Interviewer: The target is a bacterial DUF1801 domain-containing protein, with the sequence: MGVREEISKIPKLKNIGLALIDYIESLYPGIIFELKTKRWVPSENFVTFTVQHARAQNIVISLRGNPKEFLEFEELPLREGMGYGAYTECTLERANQLPALAMHVRKAYELYSEGSTRDKKHPKITEI

The starting nanobody, numbered sequentially along its chain, is: EVQLVESGGGLVQAGGSLRLSCVASGISVSTLIVAWYRQPPGNERDWVATIFRRGTFYADSVKGRFTVSRDNAKNTLYLQMNSLEPEDTATYYCWDLINSIWGQGTLVTVSS

Computed backbone of the complex, before any changes:
């Protein structure tokens, strides 16, 4: 089962979730998503997904970068993720959140490409 | 080389309408994800609308008044702006979210 098939199990998020995957693949053509435990991890690890289709009916997003690096949008609250400020988390649960999320994914991609502070002190994420 | 060129800005009275164009060259608009932003005089850029392959989304301040459309034959995106208010006065930009390419902007002035 691939990432698109799992996202499609949440009908209210299907179209925007698939649009997000299309966008990520446009940022880095040839990117591959792998399911590690509950988390979809791309081969270029600037964004990860946990698809919660059983009860919550949402997608938890982890973004490379400190929350301070991202613009704030009321419809998509940001919170600190793991890594002592290296990651940002948000939850996709409504269609109107996609534009804000796409801008955050673009920013995370830029930070990943520039080598965030955490990346400079660790091997490539795909090698961990 | 990919370029985006905005046009159609100008002076309009409050309550009026204006259509902005964002003409792409070097890439097909059918493959683009484009955001419209505006920068009011002396302020930061504000998000206006984004057109994805799978849908179009608007800021709350413009919903029901502004419409984005795509014309693949002319390789152009449009921002139709109706019921304009003085607060809509800004330089309007289109932005290619995939390639991070901005247009030069087009000035819209809404007089009271």
């Amino acid at each position: 089962m691939g990432v698109r098939e799992e996202i499609s199990k949440i009908p209210k998020l299907k179209n925007i979730g698939l649009a997000l995957i299309d966008y990520i693949e446009s940022l880095y053509p040839g990117i591959i998503f792998e399911l590690k435990t509950k988390r979809w991890v791309p081969s270029e690890n600037f964004v990860t997904f946990t698809v919660q289709h059983a009860r919550a009916q949402n997608i938890v997003i982890s973004l490379r970068g400190n929350p301070k690096e991202f613009l704030e949008f009321e419809e998509l609250p940001l919170r600190e993720g793991m890594g002592y400020g290296a990651y940002t988390e948000c939850t996709l649960e409504r269609a109107n959140q996609l534009p804000a999320l796409a801008m955050h994914v673009r920013k995370a991609y830029e930070l990943y490409s520039e080598g965030s502070t955490r990346d400079k002190k660790h091997p490539k994420i795909t090698e961990i | 080389e990919v370029q985006l060129v905005e046009s159609g800005g100008g002076l309009v009275q409050a309550g009026g309408s204006l259509r902005l164009s964002c003409v792409a060259s070097g890439i097909s608009v059918s493959t683009l994800i484009v955001a419209w932003y505006r920068q009011p005089p002396g302020n930061e850029r504000d998000w206006v609308a984004t057109i994805f392959r799978r849908g179009t989304f608007y800021a709350d301040s413009v919903k029901g008044r502004f419409t984005v459309s795509r014309d693949n034959a002319k390789n152009t995106l449009y921002l139709q702006m109706n019921s304009l208010e003085p607060e809509d006065t800004a330089t309007y930009y289109c932005w290619d979210l995939i390639n991070s390419i901005w247009g030069q902007g087009t000035l819209v002035t809404v007089s009271s």

Designer: All the structures and outcomes here are model predictions, plausible but untested by experiment.

Interviewer: What does F52L/F57Y do in the binder's CDR2? F52 rests against the target's L98, P99 and A102, and F57 against its I16, A95, L98 and P99.

Designer: The variant ranks lower than the start and has no reliable placement. Removing one ring and adding a hydroxyl to the other may disturb the fit to this nonpolar patch, though the effects can't be separated.

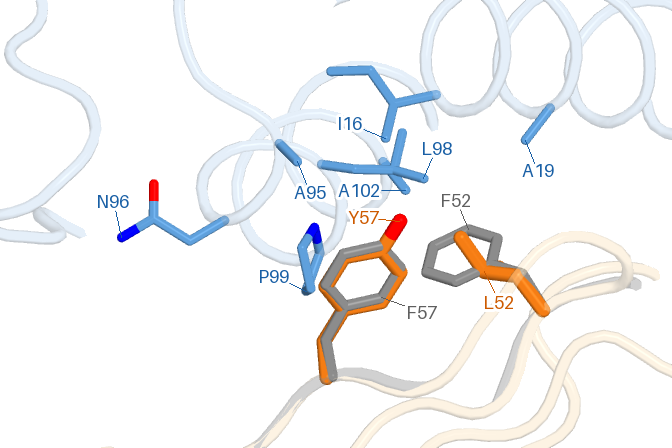
F52L/F57Y overlaid on the earlier pose near target I16, L98, P99 and A102, with old side chains gray, new ones orange and target residues blue. Each close-up shows one of several predicted models, with close polar atoms joined by dashes; the text counts only contacts that most of the models share.

Interviewer: What about F52M/I98S? The binder's I98, in CDR3, touches target Y23 and S26, and its backbone hydrogen-bonds to R106.

Designer: It ranks far lower, and the pose is uncertain. Serine keeps the backbone group but offers little nonpolar surface, so two loops may lose packing at once.

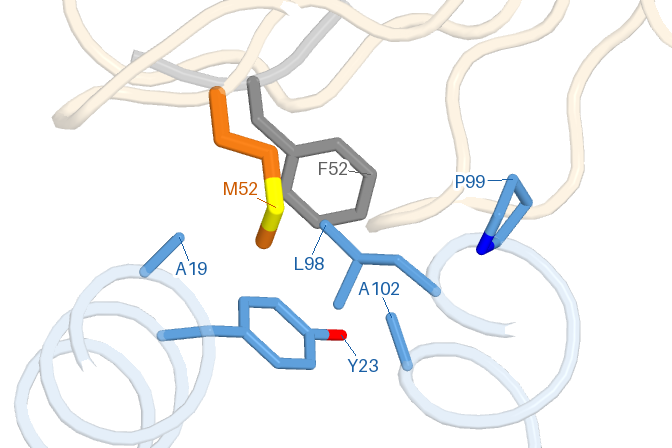
F52M with target A19, Y23, L98, P99 and A102.

Interviewer: And F52M alone, replacing the ring beside target L98, P99 and A102?

Designer: That is predicted to weaken binding, with no dependable pose. Flexible methionine probably substitutes poorly for a flat ring. The drop is smaller than with I98S included, suggesting that mutation has its own cost.

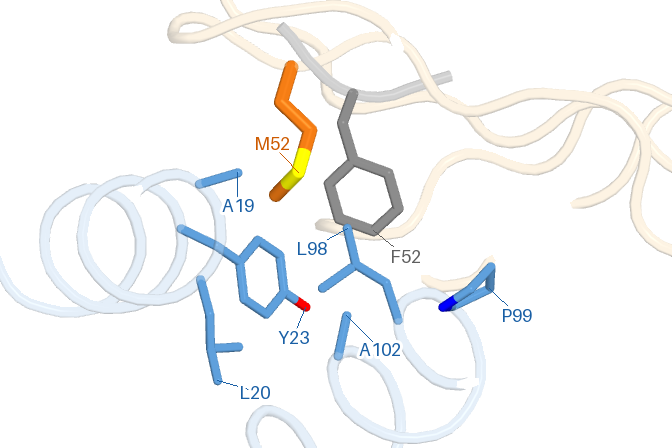
F52M near target A19, L20, Y23, L98, P99 and A102.

Interviewer: In CDR1, I33 leans on the target's Y23. How does I33G fare?

Designer: It ranks lower, and the model can't place it with confidence. Glycine leaves nothing to cover the tyrosine and may also loosen the loop.

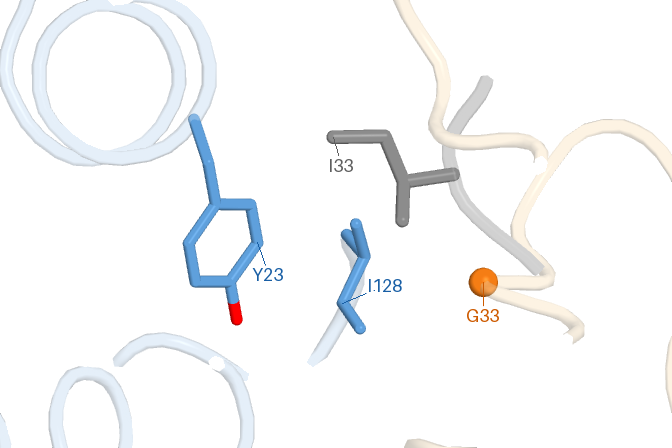
I33G with target Y23 and I128.

Interviewer: The binder's S100, in CDR3, only grazes target R106 and E110. What happens with S100T?

Designer: It is predicted to be harmful, leaving the pose unsettled. Such faint contacts don't explain that, although threonine's branching could alter the loop's shape.

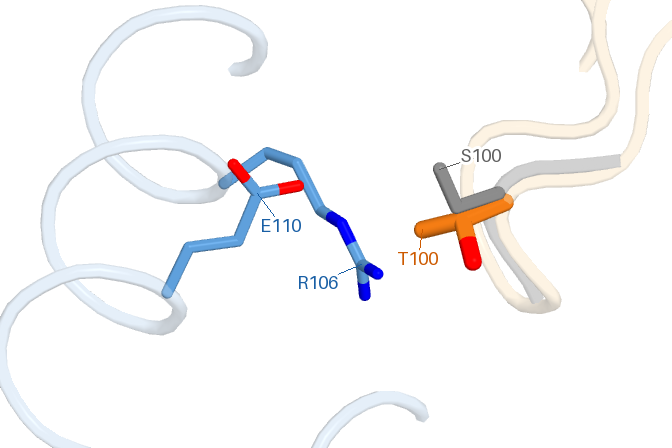
S100T overlaid on the earlier pose beside target R106 and E110.

Interviewer: How about R54L/F57L? In CDR2, R54 touches target L18 and A19 and forms a salt bridge with D22, while F57 covers the patch around I16 and L98.

Designer: This variant ranks far lower and yields no trustworthy pose. Leucine can neither pair with an acid nor match a ring's breadth, and either loss could matter.

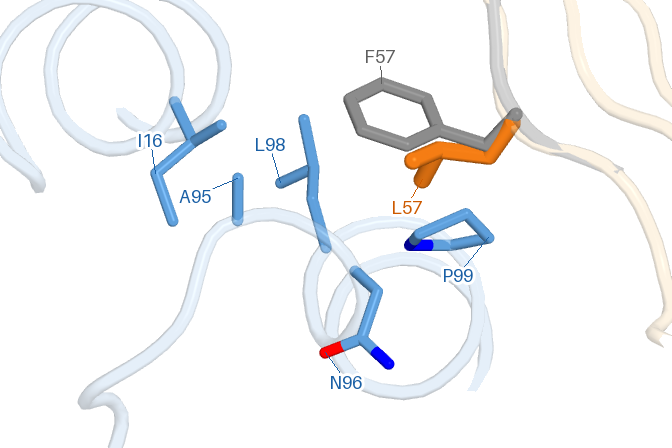
F57L overlaid on the earlier pose near target I16, A95, L98 and P99.

Interviewer: F57Y/L97I alters that same ring along with CDR3's L97, which lies against target Y23 and hydrogen-bonds to it through the backbone. What is the result?

Designer: It is predicted to weaken binding greatly, with no clear placement. Both variants containing F57Y rank lower, so the hydroxyl may be unwelcome, but it never appears alone.

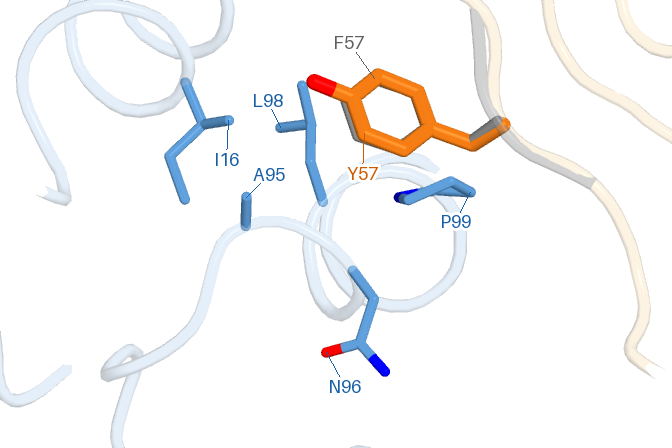
F57Y overlaid on the earlier pose near target I16, A95, L98 and P99.

Interviewer: What if F52H puts a different ring against target L98, P99 and A102?

Designer: It ranks lower, and its position is uncertain. Histidine is smaller and more polar, probably a poor match for those hydrocarbon side chains.

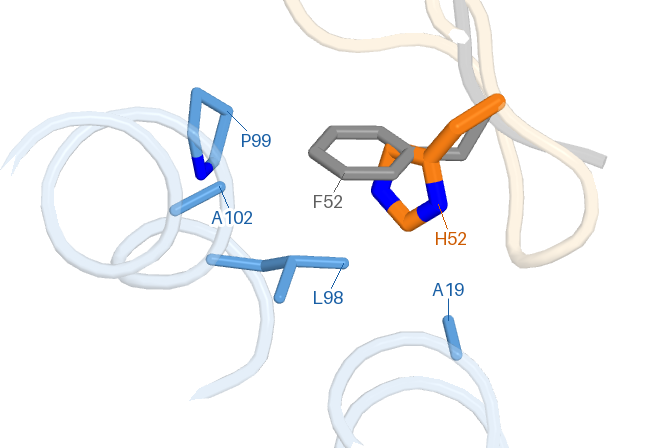
F52H overlaid on the earlier pose near target A19, L98, P99 and A102.

Interviewer: And F52Y, which adds just a hydroxyl to the ring on that patch?

Designer: It is predicted to be very harmful, again without a reliable pose. The site may lack room or a hydrogen-bonding partner for the hydroxyl.

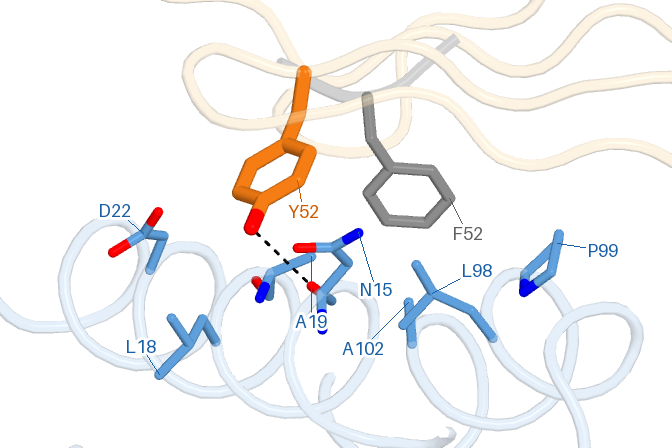
F52Y with target A19, D22, L98, P99 and A102.

Interviewer: What does I33M/S100A do to the binder's contact with target Y23 and its faint ones with R106 and E110?

Designer: The pair is predicted to be harmless but brings no gain, so the start remains the running best. M33 still covers Y23 and also reaches D22, while A100 stays peripheral. Another sizeable nonpolar side chain seems acceptable at 33.

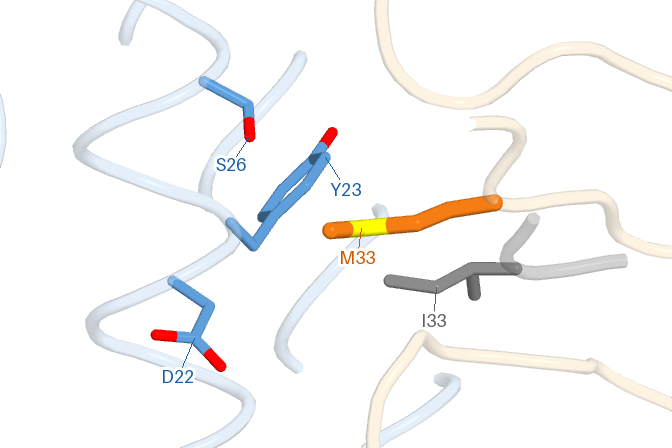
I33M with target D22, Y23 and S26.

Interviewer: I33V/I98F changes two binder isoleucines that touch target Y23, with I98 also meeting S26 and R106. How does it rank?

Designer: Lower, with no convincing pose. Valine might fall short of the tyrosine, or phenylalanine might crowd it; the pair can't tell us which.

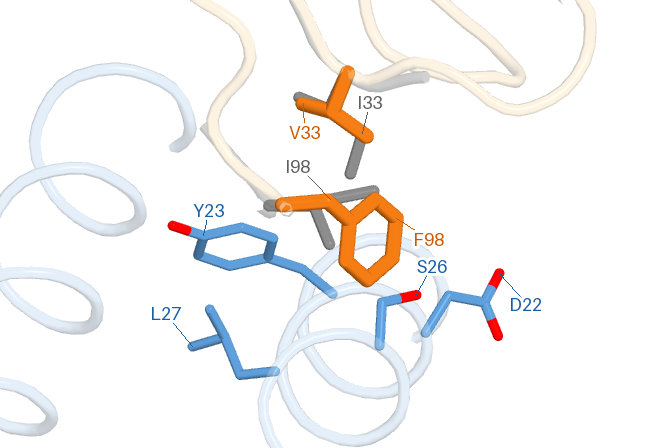
I33V/I98F overlaid on the earlier pose near target D22, Y23, S26 and L27.

Interviewer: What about L97V, shortening the residue that touches and hydrogen-bonds to target Y23?

Designer: It is predicted to strengthen binding and becomes the running best. The pose shifts, and V97 now sits against target P99, A102 and M103. Binder A35 gains contact with P99, and W47 with A95. In exchange, binder Y37 leaves M103, R54 leaves L18, R53 loses its hydrogen bond to S26, and E44 comes near the like-charged E74 of the target. Compact valine may let the nanobody settle better on the nonpolar helix face.

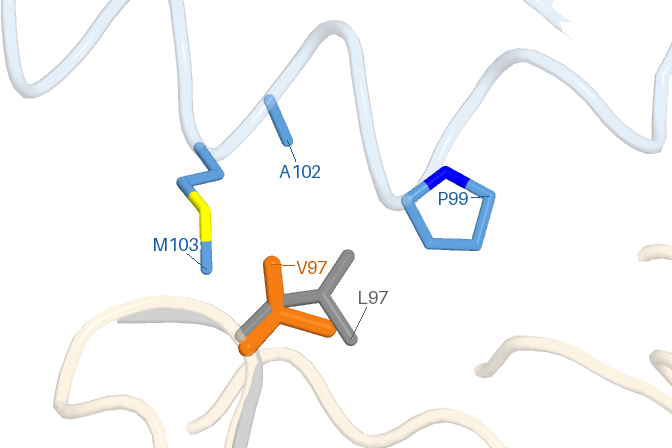
L97V with the old binder overlaid on the new pose, beside target P99, A102 and M103.

Interviewer: From there, what does V97G do to the contact with target P99, A102 and M103?

Designer: The variant ranks lower, so valine stays. The pose moves again and G97 only brushes M103. Although binder E44 is no longer close to target E74, that relief apparently can't offset the missing side chain.

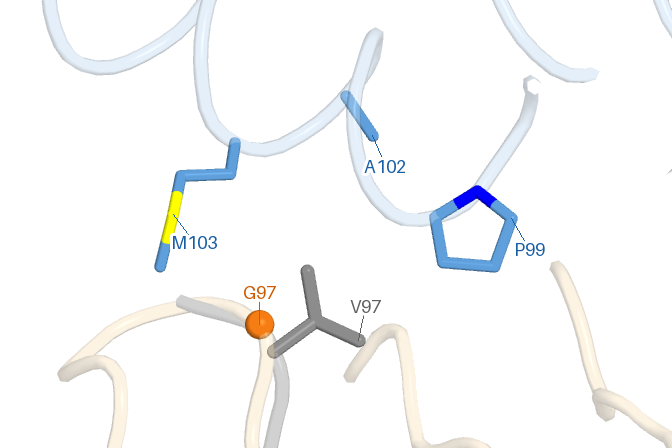
V97G with target P99, A102 and M103.

Interviewer: In the running best, binder R53 touches target S26, and S100 skims M103. What comes of R53Y/S100D?

Designer: It is predicted to be helpful, and both mutations are carried forward. Y53 lies against target D22 and S26, D100 makes fuller contact with M103, and binder R54 gains packing against D22. The broader contact may account for the gain, but neither mutation can claim it alone.

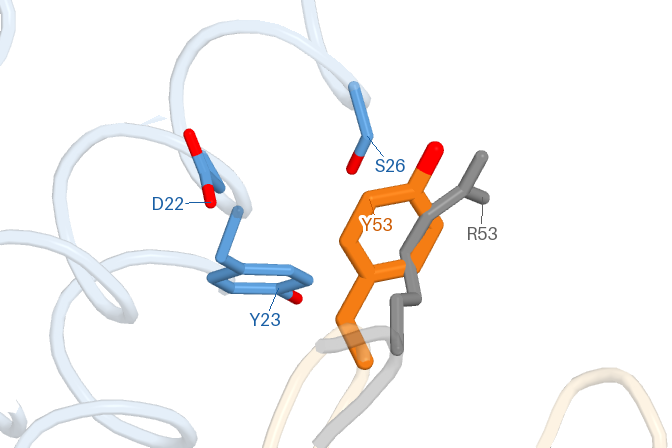
R53Y with target D22, Y23 and S26.

Interviewer: Binder F52 now touches target A19, Y23, L98 and A102, and binder I98 touches R106. How does F52L/I98T fare?

Designer: It ranks far lower. L52 keeps only A19 and L98, and T98 hardly reaches R106. A new hydrogen bond from binder Y37 to target E75 and a salt bridge from R54 to D22 don't rescue it. Lost packing is the likely cause, though the two mutations aren't separated.

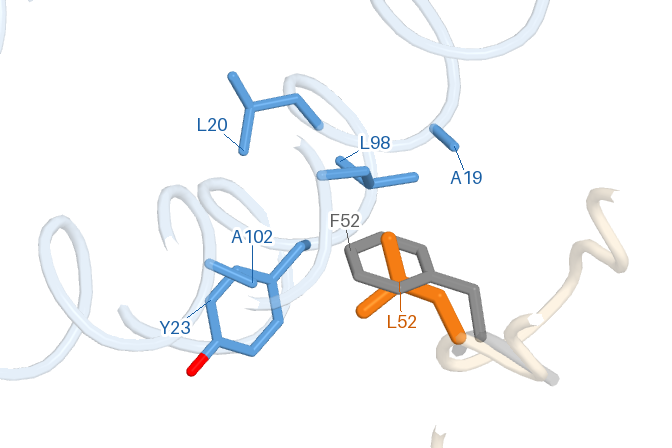
F52L with target A19, L20, Y23, L98 and A102.

Interviewer: What about Y53Q, replacing the ring against target D22 and S26?

Designer: It ranks about the same, and the running best keeps tyrosine. Q53 makes no lasting contact, while binder R54 trades packing on D22 for a salt bridge with it. Either that compensates or the ring contributes little.

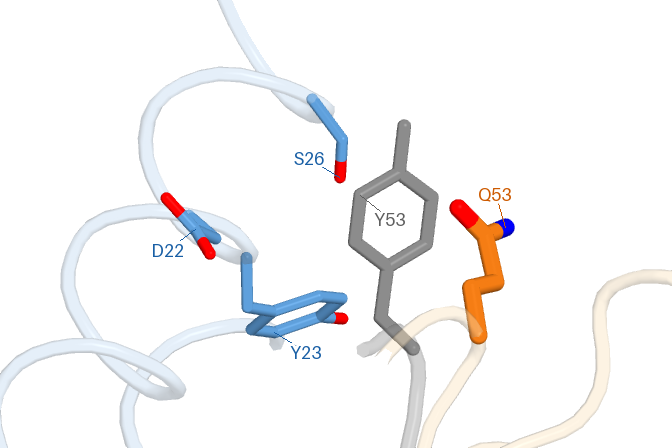
Y53Q with target D22, Y23 and S26.

Interviewer: And R54K, where the arginine rests against target D22?

Designer: It ranks higher and becomes the running best. Lysine keeps the positive charge and touches the same D22, so the contacts don't explain the gain.

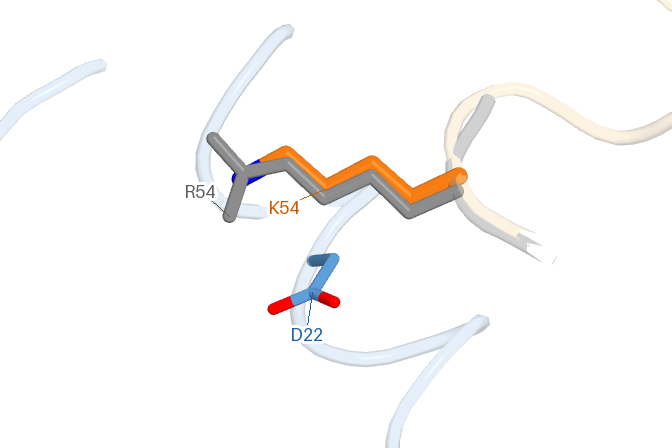
R54K beside target D22.

Interviewer: Which design is best overall?

Designer: The one carrying R53Y/R54K/L97V/S100D, which ranks far higher than the start and has a confidently predicted interface. Its sequence is: EVQLVESGGGLVQAGGSLRLSCVASGISVSTLIVAWYRQPPGNERDWVATIFYKGTFYADSVKGRFTVSRDNAKNTLYLQMNSLEPEDTATYYCWDVINDIWGQGTLVTVSS

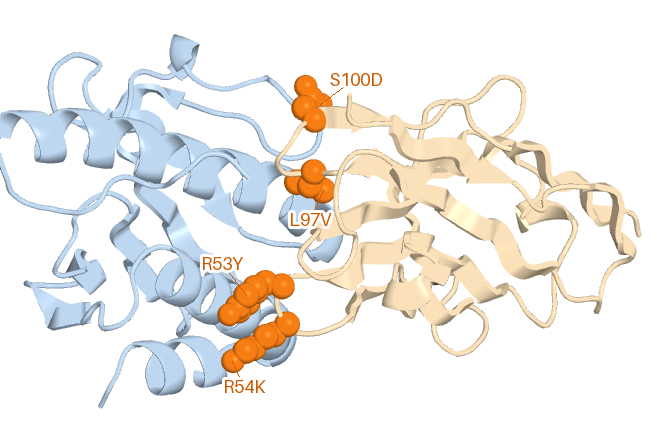
The final complex, with the target pale blue, the binder pale orange and side chains that differ from the start as orange spheres.

Interviewer: So what does this target want from a binder?

Designer: The predictions favor nonpolar coverage of its helical surface. Binder F52 spans target A19, Y23, L98 and A102, while F57 covers N15, I16, A19 and L98. Phenylalanine is favored at both, with firmer evidence at 52, where single mutations isolate the effect. Valine suits position 97, against target P99 and M103, alongside binder A35 and W95, while W47 meets target A95 and N96. Position 33 seems to need a substantial nonpolar side chain for Y23, and isoleucine remains the preferred choice at 98, beside R106.

Toward the edge, the predictions favor lysine at 54, next to target D22, and accept tyrosine or glutamine at 53. Aspartate at 100 is supported only as part of a pair. They disfavor polar rings or methionine at 52, glycine at 33 or 97, and threonine at 100, at least in the starting design. Extra hydrogen bonds or salt bridges should not be expected to make up for lost packing in the center.